Tuning an antibody against a MaoC family dehydratase

The binder covers a surface made mostly of beta strands on a MaoC family dehydratase from Rummeliibacillus. Acidic side chains lie there alongside polar and hydrophobic ones, with short loops at the edges.

Target sequence: MKKFITAEEILHYAKISKDNASIHIDKRAAQNAGFERPIVHGMYLMGFAQSIYLKAHPHQWIRQYEMRFLHSLLVDQEIELDFDVQENFVQVCCSTLGQQSIALGTFYVKEWDS

Starting antibody Fv: VH: EVQLQQSGTVLARPGTSVKMSCKASGYEFTRGSIHWVKQRPGQGLEWIGSIAPSNGKTNYKQKFKGKAKLTAVTSASTAYMEVNSLTNEDSAVYYCTRQNVFGLFDYWGQGTLVTVSA VL: DIQMTQTTSSLSASLGDRVTIGCRASQDIKNRLNWYQQKPDGAVRLLIYYSDVLESGVPSRFSGSGSGTHFSLTISNLEQEDIGTYFCHQGKGSQSTFGSGTKLEIK

In silico complex, binder last:
């Protein structure tokens, strides 16, 4: 699935999460750190991937979740999420349209009725 | 340090069975799965199957169903593979490898050489 | 089943050379391709995962690229320790497939 992540979404996330580090919200601070634009929070990607999966699997919940962050992601950029669904766990890859791997995640799922 | 220590070289007769071991150390054995890989002399790597030590669940490549049996003893941090009804085609080096939580084979055993001869 | 093809079975190159090893998948595997090195003594290690990510401790002279069905591994400035056999691999779900391997020798 594809998603365009806007700078506005990240500013909103920064406010709600109280993670207002300037590299995520201020263009000049990002440029001083060597990025063209502010970068997306790793925790935003983690929560987004979880949200997309659970919307499609309303009878499941996540008992354990790990993510490895490989590259920084600029705001105002499109990503692709690719889910490899197994019996008891899910592997997700987040990549750019240029096919650079941004993050790898694994979460272990359980059914509500168990 | 993560290590996978495999059992030693086996000389076997056709029609018999061999059971080899893979002892893990340096990590929580129930986290991830153990995979087994066959390599005949001068040939490439061939995946045999996997076992999840946490619940004993196995997966096999179709040609190895009924030929290989994978087990694990969590208290000993050891995975086992038994290959039955041995023929010359079973002469190979057999590797065990750990699949980490991201699906990667990041640590490998040293291999077990099995030689089947009349 | 997904087949992984390495059309070059062996390569000879000189120290300091740049070498490229190719791999093709029979189906679109996106970027879910890994590279493994087998040393002459049989020891196997992970080099590159998800097409272009270096495993920790792997020298920066190794690089990977590609997506979909076409992938490559490049070794810049070849060193003696790079002798061995290189396998591409895909491991979707419970099934796993290796390429046939490319043996690298130093002239």
């Amino acid at each position: 699935m594809k998603k365009f992540i806007t700078a506005e979404e990240i500013l909103h996330y920064a406010k709600i999460s109280k993670d207002n580090a300037s590299i995520h919200i201020d263009k000049r601070a990002a440029q001083n750190a060597g990025f063209e634009r502010p970068i997306v929070h790793g925790m935003y990607l983690m929560g987004f991937a979880q949200s997309i999966y659970l919307k499609a699997h309303p009878h499941q919940w996540i008992r354990q979740y790990e993510m490895r962050f490989l590259h920084s992601l600029l705001v105002d950029q499109e990503i692709e999420l690719d889910f490899d669904v197994q019996e008891n766990f899910v592997q997700v890859c987040c990549s750019t349209l240029g096919q650079q791997s941004i993050a790898l995640g694994t979460f272990y799922v359980k059914e509500w009725d168990s | 340090e993560v290590q996978l220590q495999q059992s030693g070289t086996v000389l076997a007769r056709p029609g018999t069975s061999v059971k080899m071991s893979c002892k893990a150390s340096g990590y929580e054995f129930t986290r991830g799965s153990i995979h087994w890989v066959k390599q005949r002399p001068g040939q490439g790597l061939e995946w045999i199957g996997s076992i999840a030590p946490s619940n004993g669940k196995t997966n096999y490549k179709q040609k190895f169903k009924g030929k290989a049996k994978l087990t694990a003893v969590t208290s000993a941090s050891t995975a086992y593979m038994e290959v039955n009804s041995l023929t010359n085609e079973d002469s190979a080096v057999y590797y065990c490898t750990r699949q980490n939580v991201f699906g990667l084979f990041d640590y490998w055993g040293q291999g077990t050489l099995v030689t089947v001869s009349a | 089943d997904i087949q992984m093809t390495q059309t070059t079975s062996s390569l000879s190159a000189s120290l300091g050379d740049r070498v490229t090893i190719g791999c093709r998948a029979s189906q679109d595997i996106k970027n879910r391709l890994n590279w493994y090195q087998q040393k002459p003594d049989g020891a196997v290690r992970l080099l590159i995962y998800y097409s272009d990510v270096l495993e920790s401790g792997v020298p920066s002279r190794f690089s990977g690229s590609g997506s979909g069905t076409h992938f490559s591994l490049t070794i810049s400035n070849l060193e003696q320790e790079d002798i061995g056999t290189y396998f591409c691999h895909q491991g979707k779900g419970s099934q796993s497939t290796f390429g046939s391997g490319t043996k690298l020798e130093i002239k």

Structures and outcomes alike come from a predictive model, not from experiment. Binder residues are labelled HC (heavy chain) or LC (light chain), and unlabelled residues belong to the target. Numbering runs sequentially along each chain. Each trial modifies the incumbent, the best design so far, and is judged against it.

Trial 1 is HC N100Y + LC Y49R. HC Asn100 grazes Arg68, while LC Tyr49 hydrogen-bonds to it and packs against Leu104. The predicted effect is strongly negative, with no reliable pose. Placing an arginine beside Arg68 may cause repulsion, though either swap could be responsible.

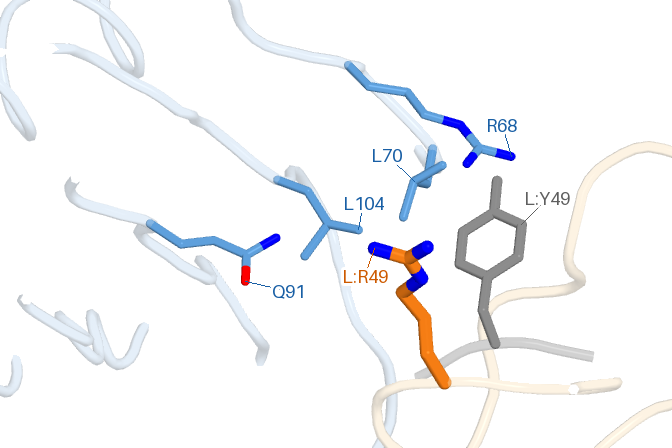
LC Y49R near Arg68 and Leu104, with the old side chain gray, the new one orange and target residues blue. In every panel, a dashed line is a polar contact in that particular model; some don't hold up in repeat predictions, and the text doesn't count them.

Trial 2 is LC R32L + Y50L + S94T. LC Arg32 engages the side chain and backbone of Asp82, LC Tyr50 rests on Cys93 and Leu104, and LC Ser94 brushes Gln86. Predicted affinity decreases sharply, and the model cannot place the binder confidently. Leucine's inability to pair with Asp82 is one plausible cause.

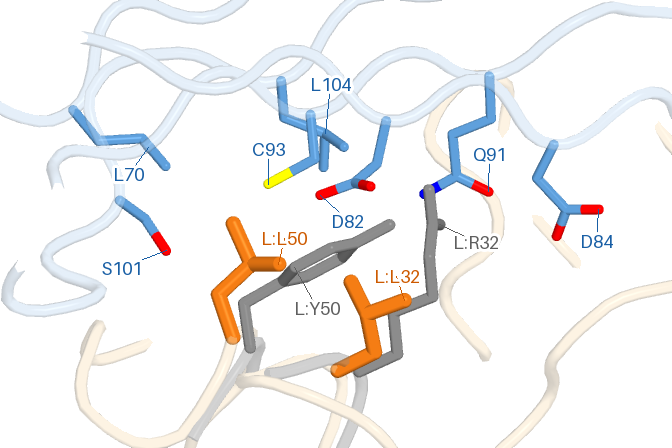
LC Y50L and R32L with Asp82, Cys93 and Leu104.

Trial 3 is LC K30G + K92R + G93S. LC Lys30 forms a salt bridge with Glu80, LC Lys92 just reaches Asp84, and the LC Gly93 backbone hydrogen-bonds to Asp84. The set is computed to be highly unfavorable. No dependable pose emerges, and the swaps cannot be judged separately.

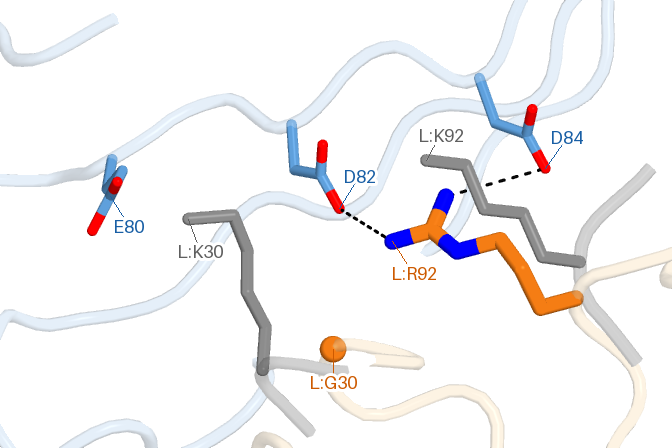
LC K92R and K30G with Glu80, Asp82 and Asp84.

Trial 4, LC R32P, replaces the arginine that holds Asp82. It is predicted to be deleterious. Proline makes no lasting contact, and HC Phe102 loses its packing on Gly105. The acidic patch probably needs the reach and charge of arginine.

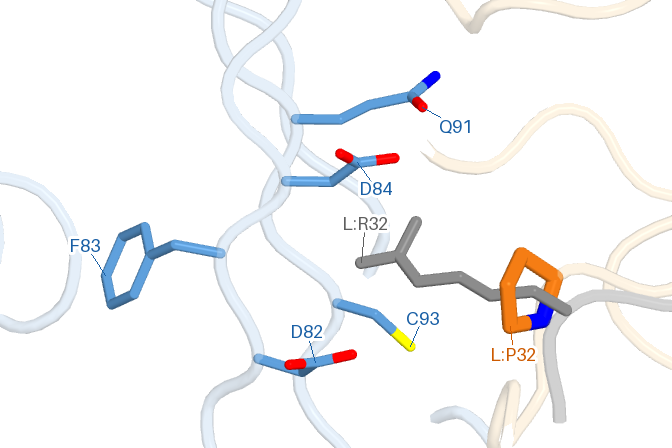
LC R32P with Asp82 and Asp84.

Trial 5 is HC N55S + LC V53Y + G93D. HC Asn55 skims Asn88, LC Val53 packs against Leu70, and LC Gly93 bonds to Asp84. This design is much less likely to bind, by the model, and its pose is uncertain. Crowding at Leu70 or a new acid beside Asp84 could each contribute.

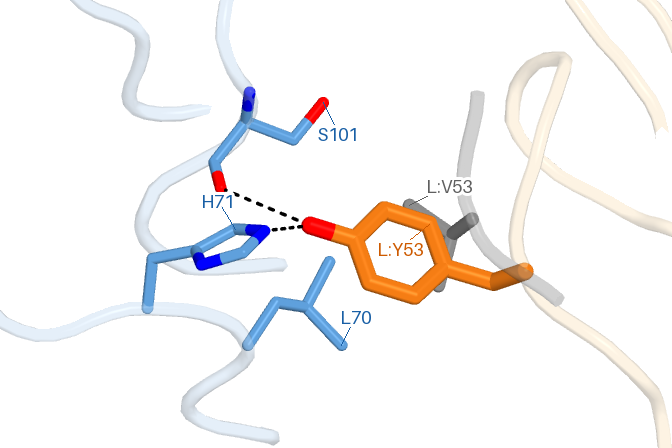
LC V53Y with Leu70 and His71.

Trial 6 is LC G93S alone, at the backbone link to Asp84. The predicted effect is negative. That link disappears, and LC Arg32 gains a salt bridge with Asp84 while releasing the Asp82 backbone. Glycine may permit a loop shape that even a small side chain disturbs.

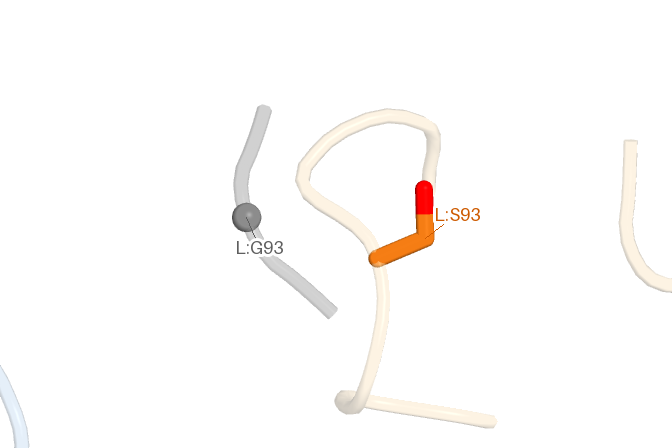
LC G93S, with the old binder laid onto the new pose and no target residue close enough to draw.

Trial 7, LC Y49T, changes the framework tyrosine that touches Arg68 and Leu104. Predicted affinity decreases steeply, leaving no trustworthy pose. Threonine retains a hydroxyl but presumably lacks the reach and flat packing surface of the ring.

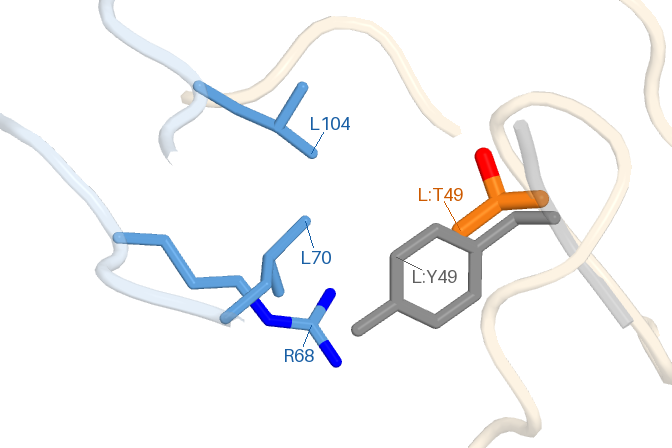
LC Y49T with Arg68, Leu70 and Leu104.

Trial 8 is HC R31L + N55A + G103R. HC Arg31 pairs with Glu66, while HC Asn55 and HC Gly103 lightly touch Asn88 and Gln91, respectively. The combination is computed to be unfavorable. HC Arg103 packs on Phe89 and Gln91, but the Glu66 salt bridge is gone and LC Lys30 switches its bridge from Glu80 to Asp82. The added packing apparently cannot cover the losses.

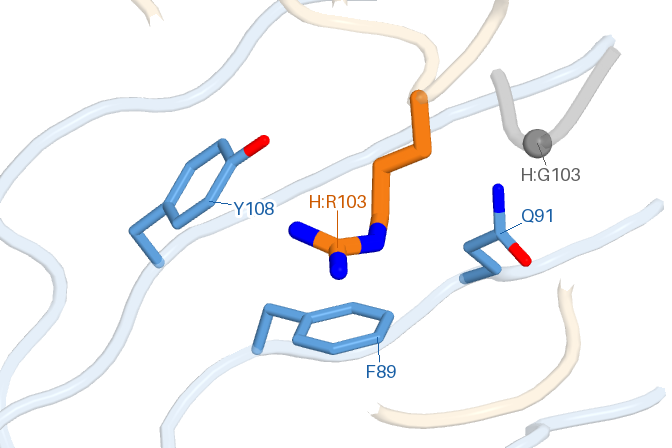
HC G103R with Phe89, Gln91 and Tyr108.

Trial 9 is LC K92R, at a lysine that scarcely meets Asp84. Predicted affinity increases, and this design becomes the incumbent. LC Arg92 forms a salt bridge with Asp82, although LC Lys30 stops packing there. Arginine's broad charged tip probably reaches the carboxylate more easily. The same swap was in trial 3, which shows how a group can mask a useful member.

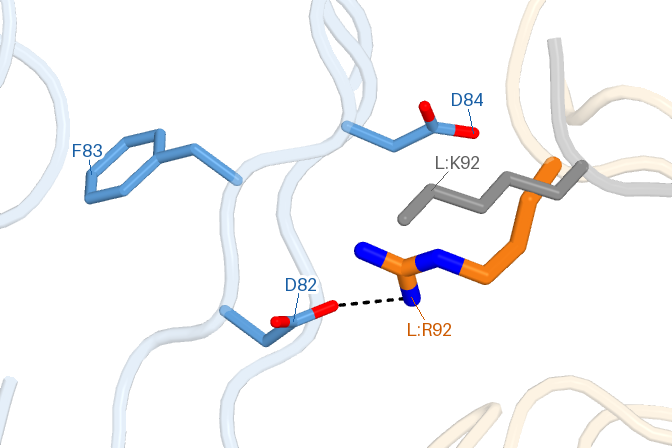
LC K92R with Asp82 and Asp84.

Trial 10 is HC R31E + LC Y50F + G93I, altering the contacts with Glu66, with Cys93 and Leu104, and with Asp84, respectively. It is predicted to be severely deleterious. LC Phe50 preserves the packing, but neither HC Glu31 nor LC Ile93 holds a contact. Suspicion falls on the charge reversal near Glu66 and the loss of glycine.

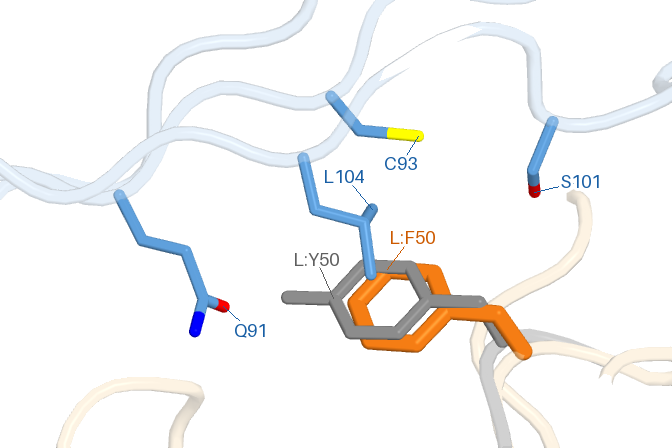
LC Y50F with Cys93 and Leu104.

Trial 11, HC G103K, replaces the glycine lying just within reach of Gln91. The binder is less likely to bind, by the model. The lysine packs on Phe89 and Gln91, but HC Phe102 loses Glu66 and Met67. A long side chain here seems to displace its neighbour, and arginine in trial 8 also came with a loss.

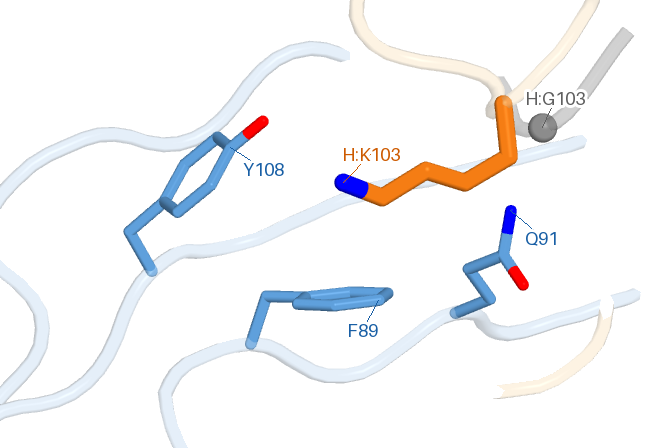
HC G103K with Phe89, Gln91 and Tyr108.

Trial 12 is LC Y50M + G91S. LC Tyr50 covers Cys93 and Leu104, and LC Gly91 grazes Asp84 and Gln86. The pair is predicted to be neutral, so the incumbent stays. LC Met50 keeps the packing and adds contact with Ser101, while the LC Ser91 backbone bonds to Gln86. Extra contacts evidently need not mean a better prediction.

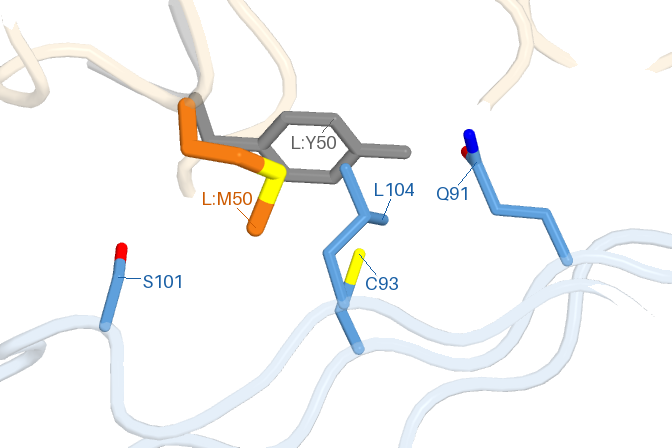
LC Y50M with Cys93, Ser101 and Leu104.

Trial 13 is HC L104I + LC N31L + D52T. HC Leu104 brushes Arg68, LC Asn31 hydrogen-bonds to Ser101, and LC Asp52 sits loosely by Gln99, Gln100 and Ser101. The predicted effect is positive, and all three swaps are carried forward. LC Leu31 packs on Gln99, HC Ile104 only grazes the target's Leu104, and LC Thr52 has no stable contact in this prediction. Better packing or one less negative charge near an acidic surface may help, but neither is isolated.

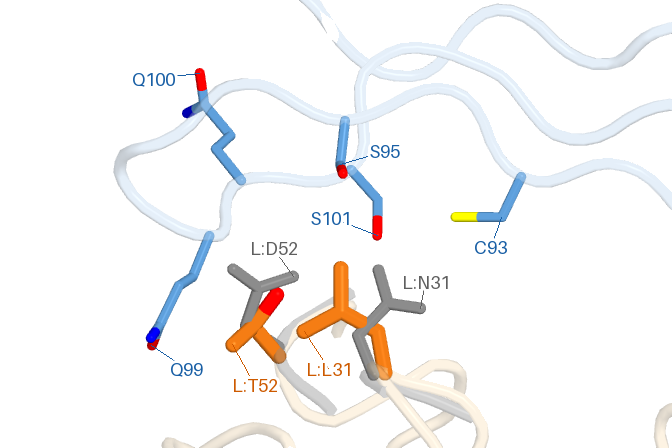
LC N31L and D52T with Gln99, Gln100 and Ser101.

Trial 14 is HC S33F + LC V53A. HC Ser33 has no persistent partner, and LC Val53 leans on Leu70. The pair is computed to be favorable and gives the new incumbent. HC Phe33 packs against Phe89, and LC Ala53 still meets Leu70. The HC Val101 backbone also bonds to Gln91, and LC Leu31 extends to Cys93 and Gly98. Aromatic packing and a closer fit are both plausible explanations.

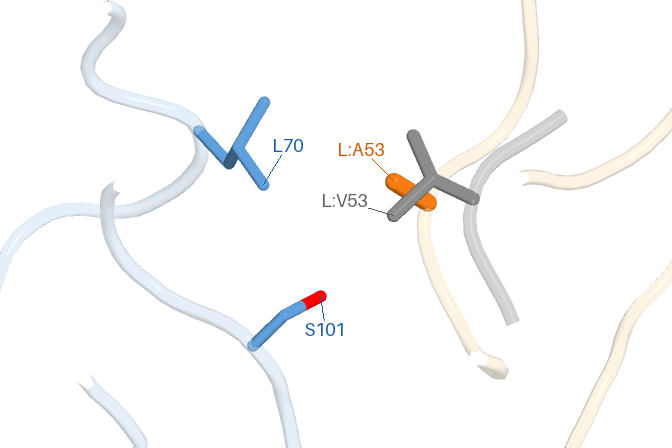
LC V53A with Leu70 and Ser101.

Trial 15 is LC G93N + Q95R. The LC Gly93 backbone now bonds to Asp84 and Gln86, while LC Gln95 has no regular contact. Predicted affinity decreases. LC Asn93 keeps only Asp84, LC Arg95 finds no partner, and LC Arg92 loses its bridge to Asp82. This fits a preference for glycine, although both swaps may contribute.

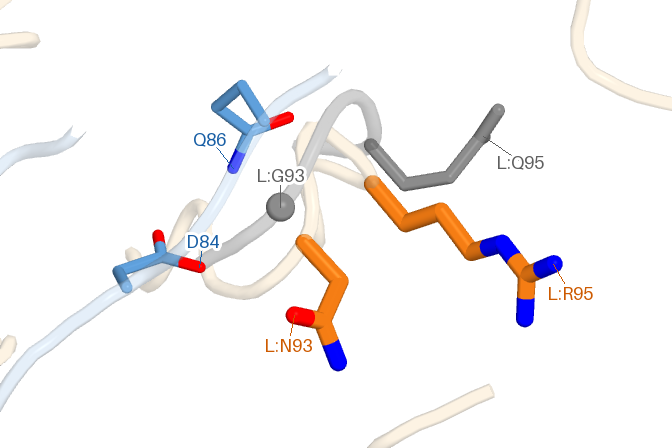
LC G93N and Q95R with Asp84 and Gln86.

Trial 16 is HC N100Y alone, at the asparagine bordering Arg68. It is computed to be very unfavorable. The tyrosine hydrogen-bonds to Glu66 and packs against it, but the pose shifts and HC Val101 loses its backbone bonds to Gln91 and Thr106. The ring probably does not fit the original arrangement, which may also bear on trial 1.

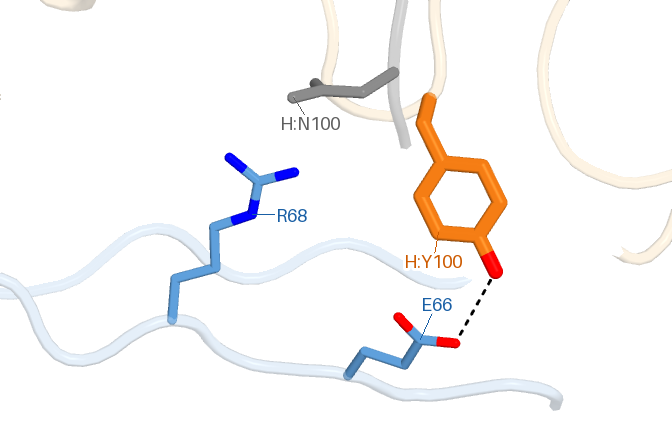
HC N100Y with Glu66 and Arg68.

Trial 17, HC E28T, changes a glutamate with no steady target partner. Predicted affinity is essentially unchanged, and the incumbent stands. Threonine finds no partner either, as expected outside the interface.

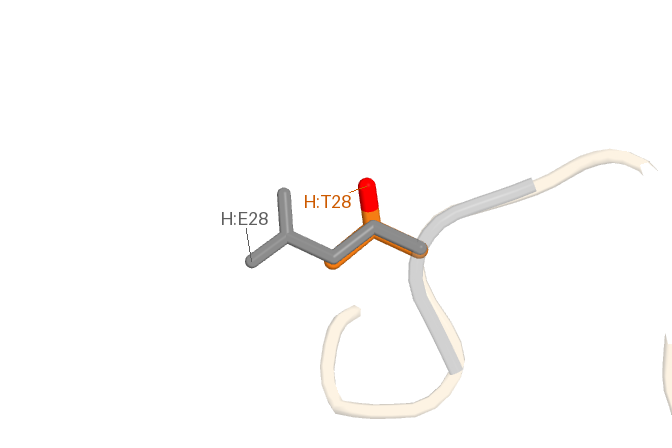
HC E28T, with no target residue close enough to draw.

The best design overall comes from trial 14 and carries HC S33F + L104I and LC N31L + D52T + V53A + K92R. It is far more likely to bind than the starting antibody, by the model, and its interface is confidently predicted. In this complex LC Thr52 does hydrogen-bond to Ser101.

Final antibody Fv: VH: EVQLQQSGTVLARPGTSVKMSCKASGYEFTRGFIHWVKQRPGQGLEWIGSIAPSNGKTNYKQKFKGKAKLTAVTSASTAYMEVNSLTNEDSAVYYCTRQNVFGIFDYWGQGTLVTVSA VL: DIQMTQTTSSLSASLGDRVTIGCRASQDIKLRLNWYQQKPDGAVRLLIYYSTALESGVPSRFSGSGSGTHFSLTISNLEQEDIGTYFCHQGRGSQSTFGSGTKLEIK

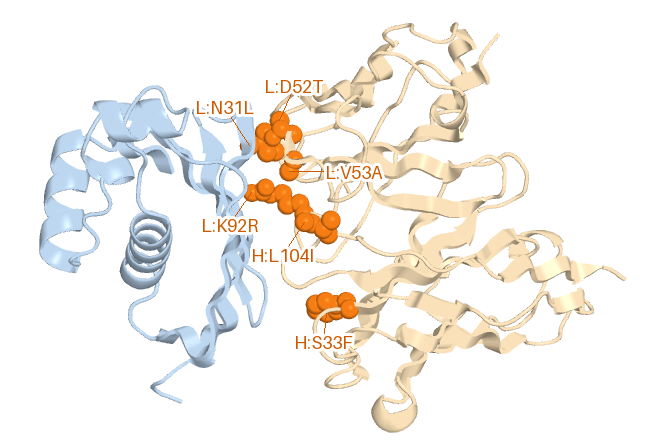
The final complex, with the target pale blue, the binder pale orange and side chains that differ from the start as orange spheres.

The predictions favor positive side chains facing this target's acids, above all LC Arg32 and LC Arg92 at Asp82. The best design also retains LC Lys30 at Glu80, HC Arg31 at Glu66 and HC Lys57 at Glu87. They favor aromatic cover from LC Tyr49 at Arg68 and Leu104, with HC Phe102 lying across the neighbouring strands. LC position 50 appears to need hydrophobic bulk over Cys93 and Leu104, from tyrosine or perhaps methionine. HC Phe33 at Phe89, LC Leu31 near Gln99 and a small LC Ala53 at Leu70 belong to favorable combinations, though their separate effects are unknown.

The model also favors keeping LC Gly93 and the backbone bonds of HC Val101. The changes to avoid are stripping away the charged anchors, shortening LC Tyr49, and adding bulk at HC positions 100 or 103, where new contacts come at the expense of existing ones.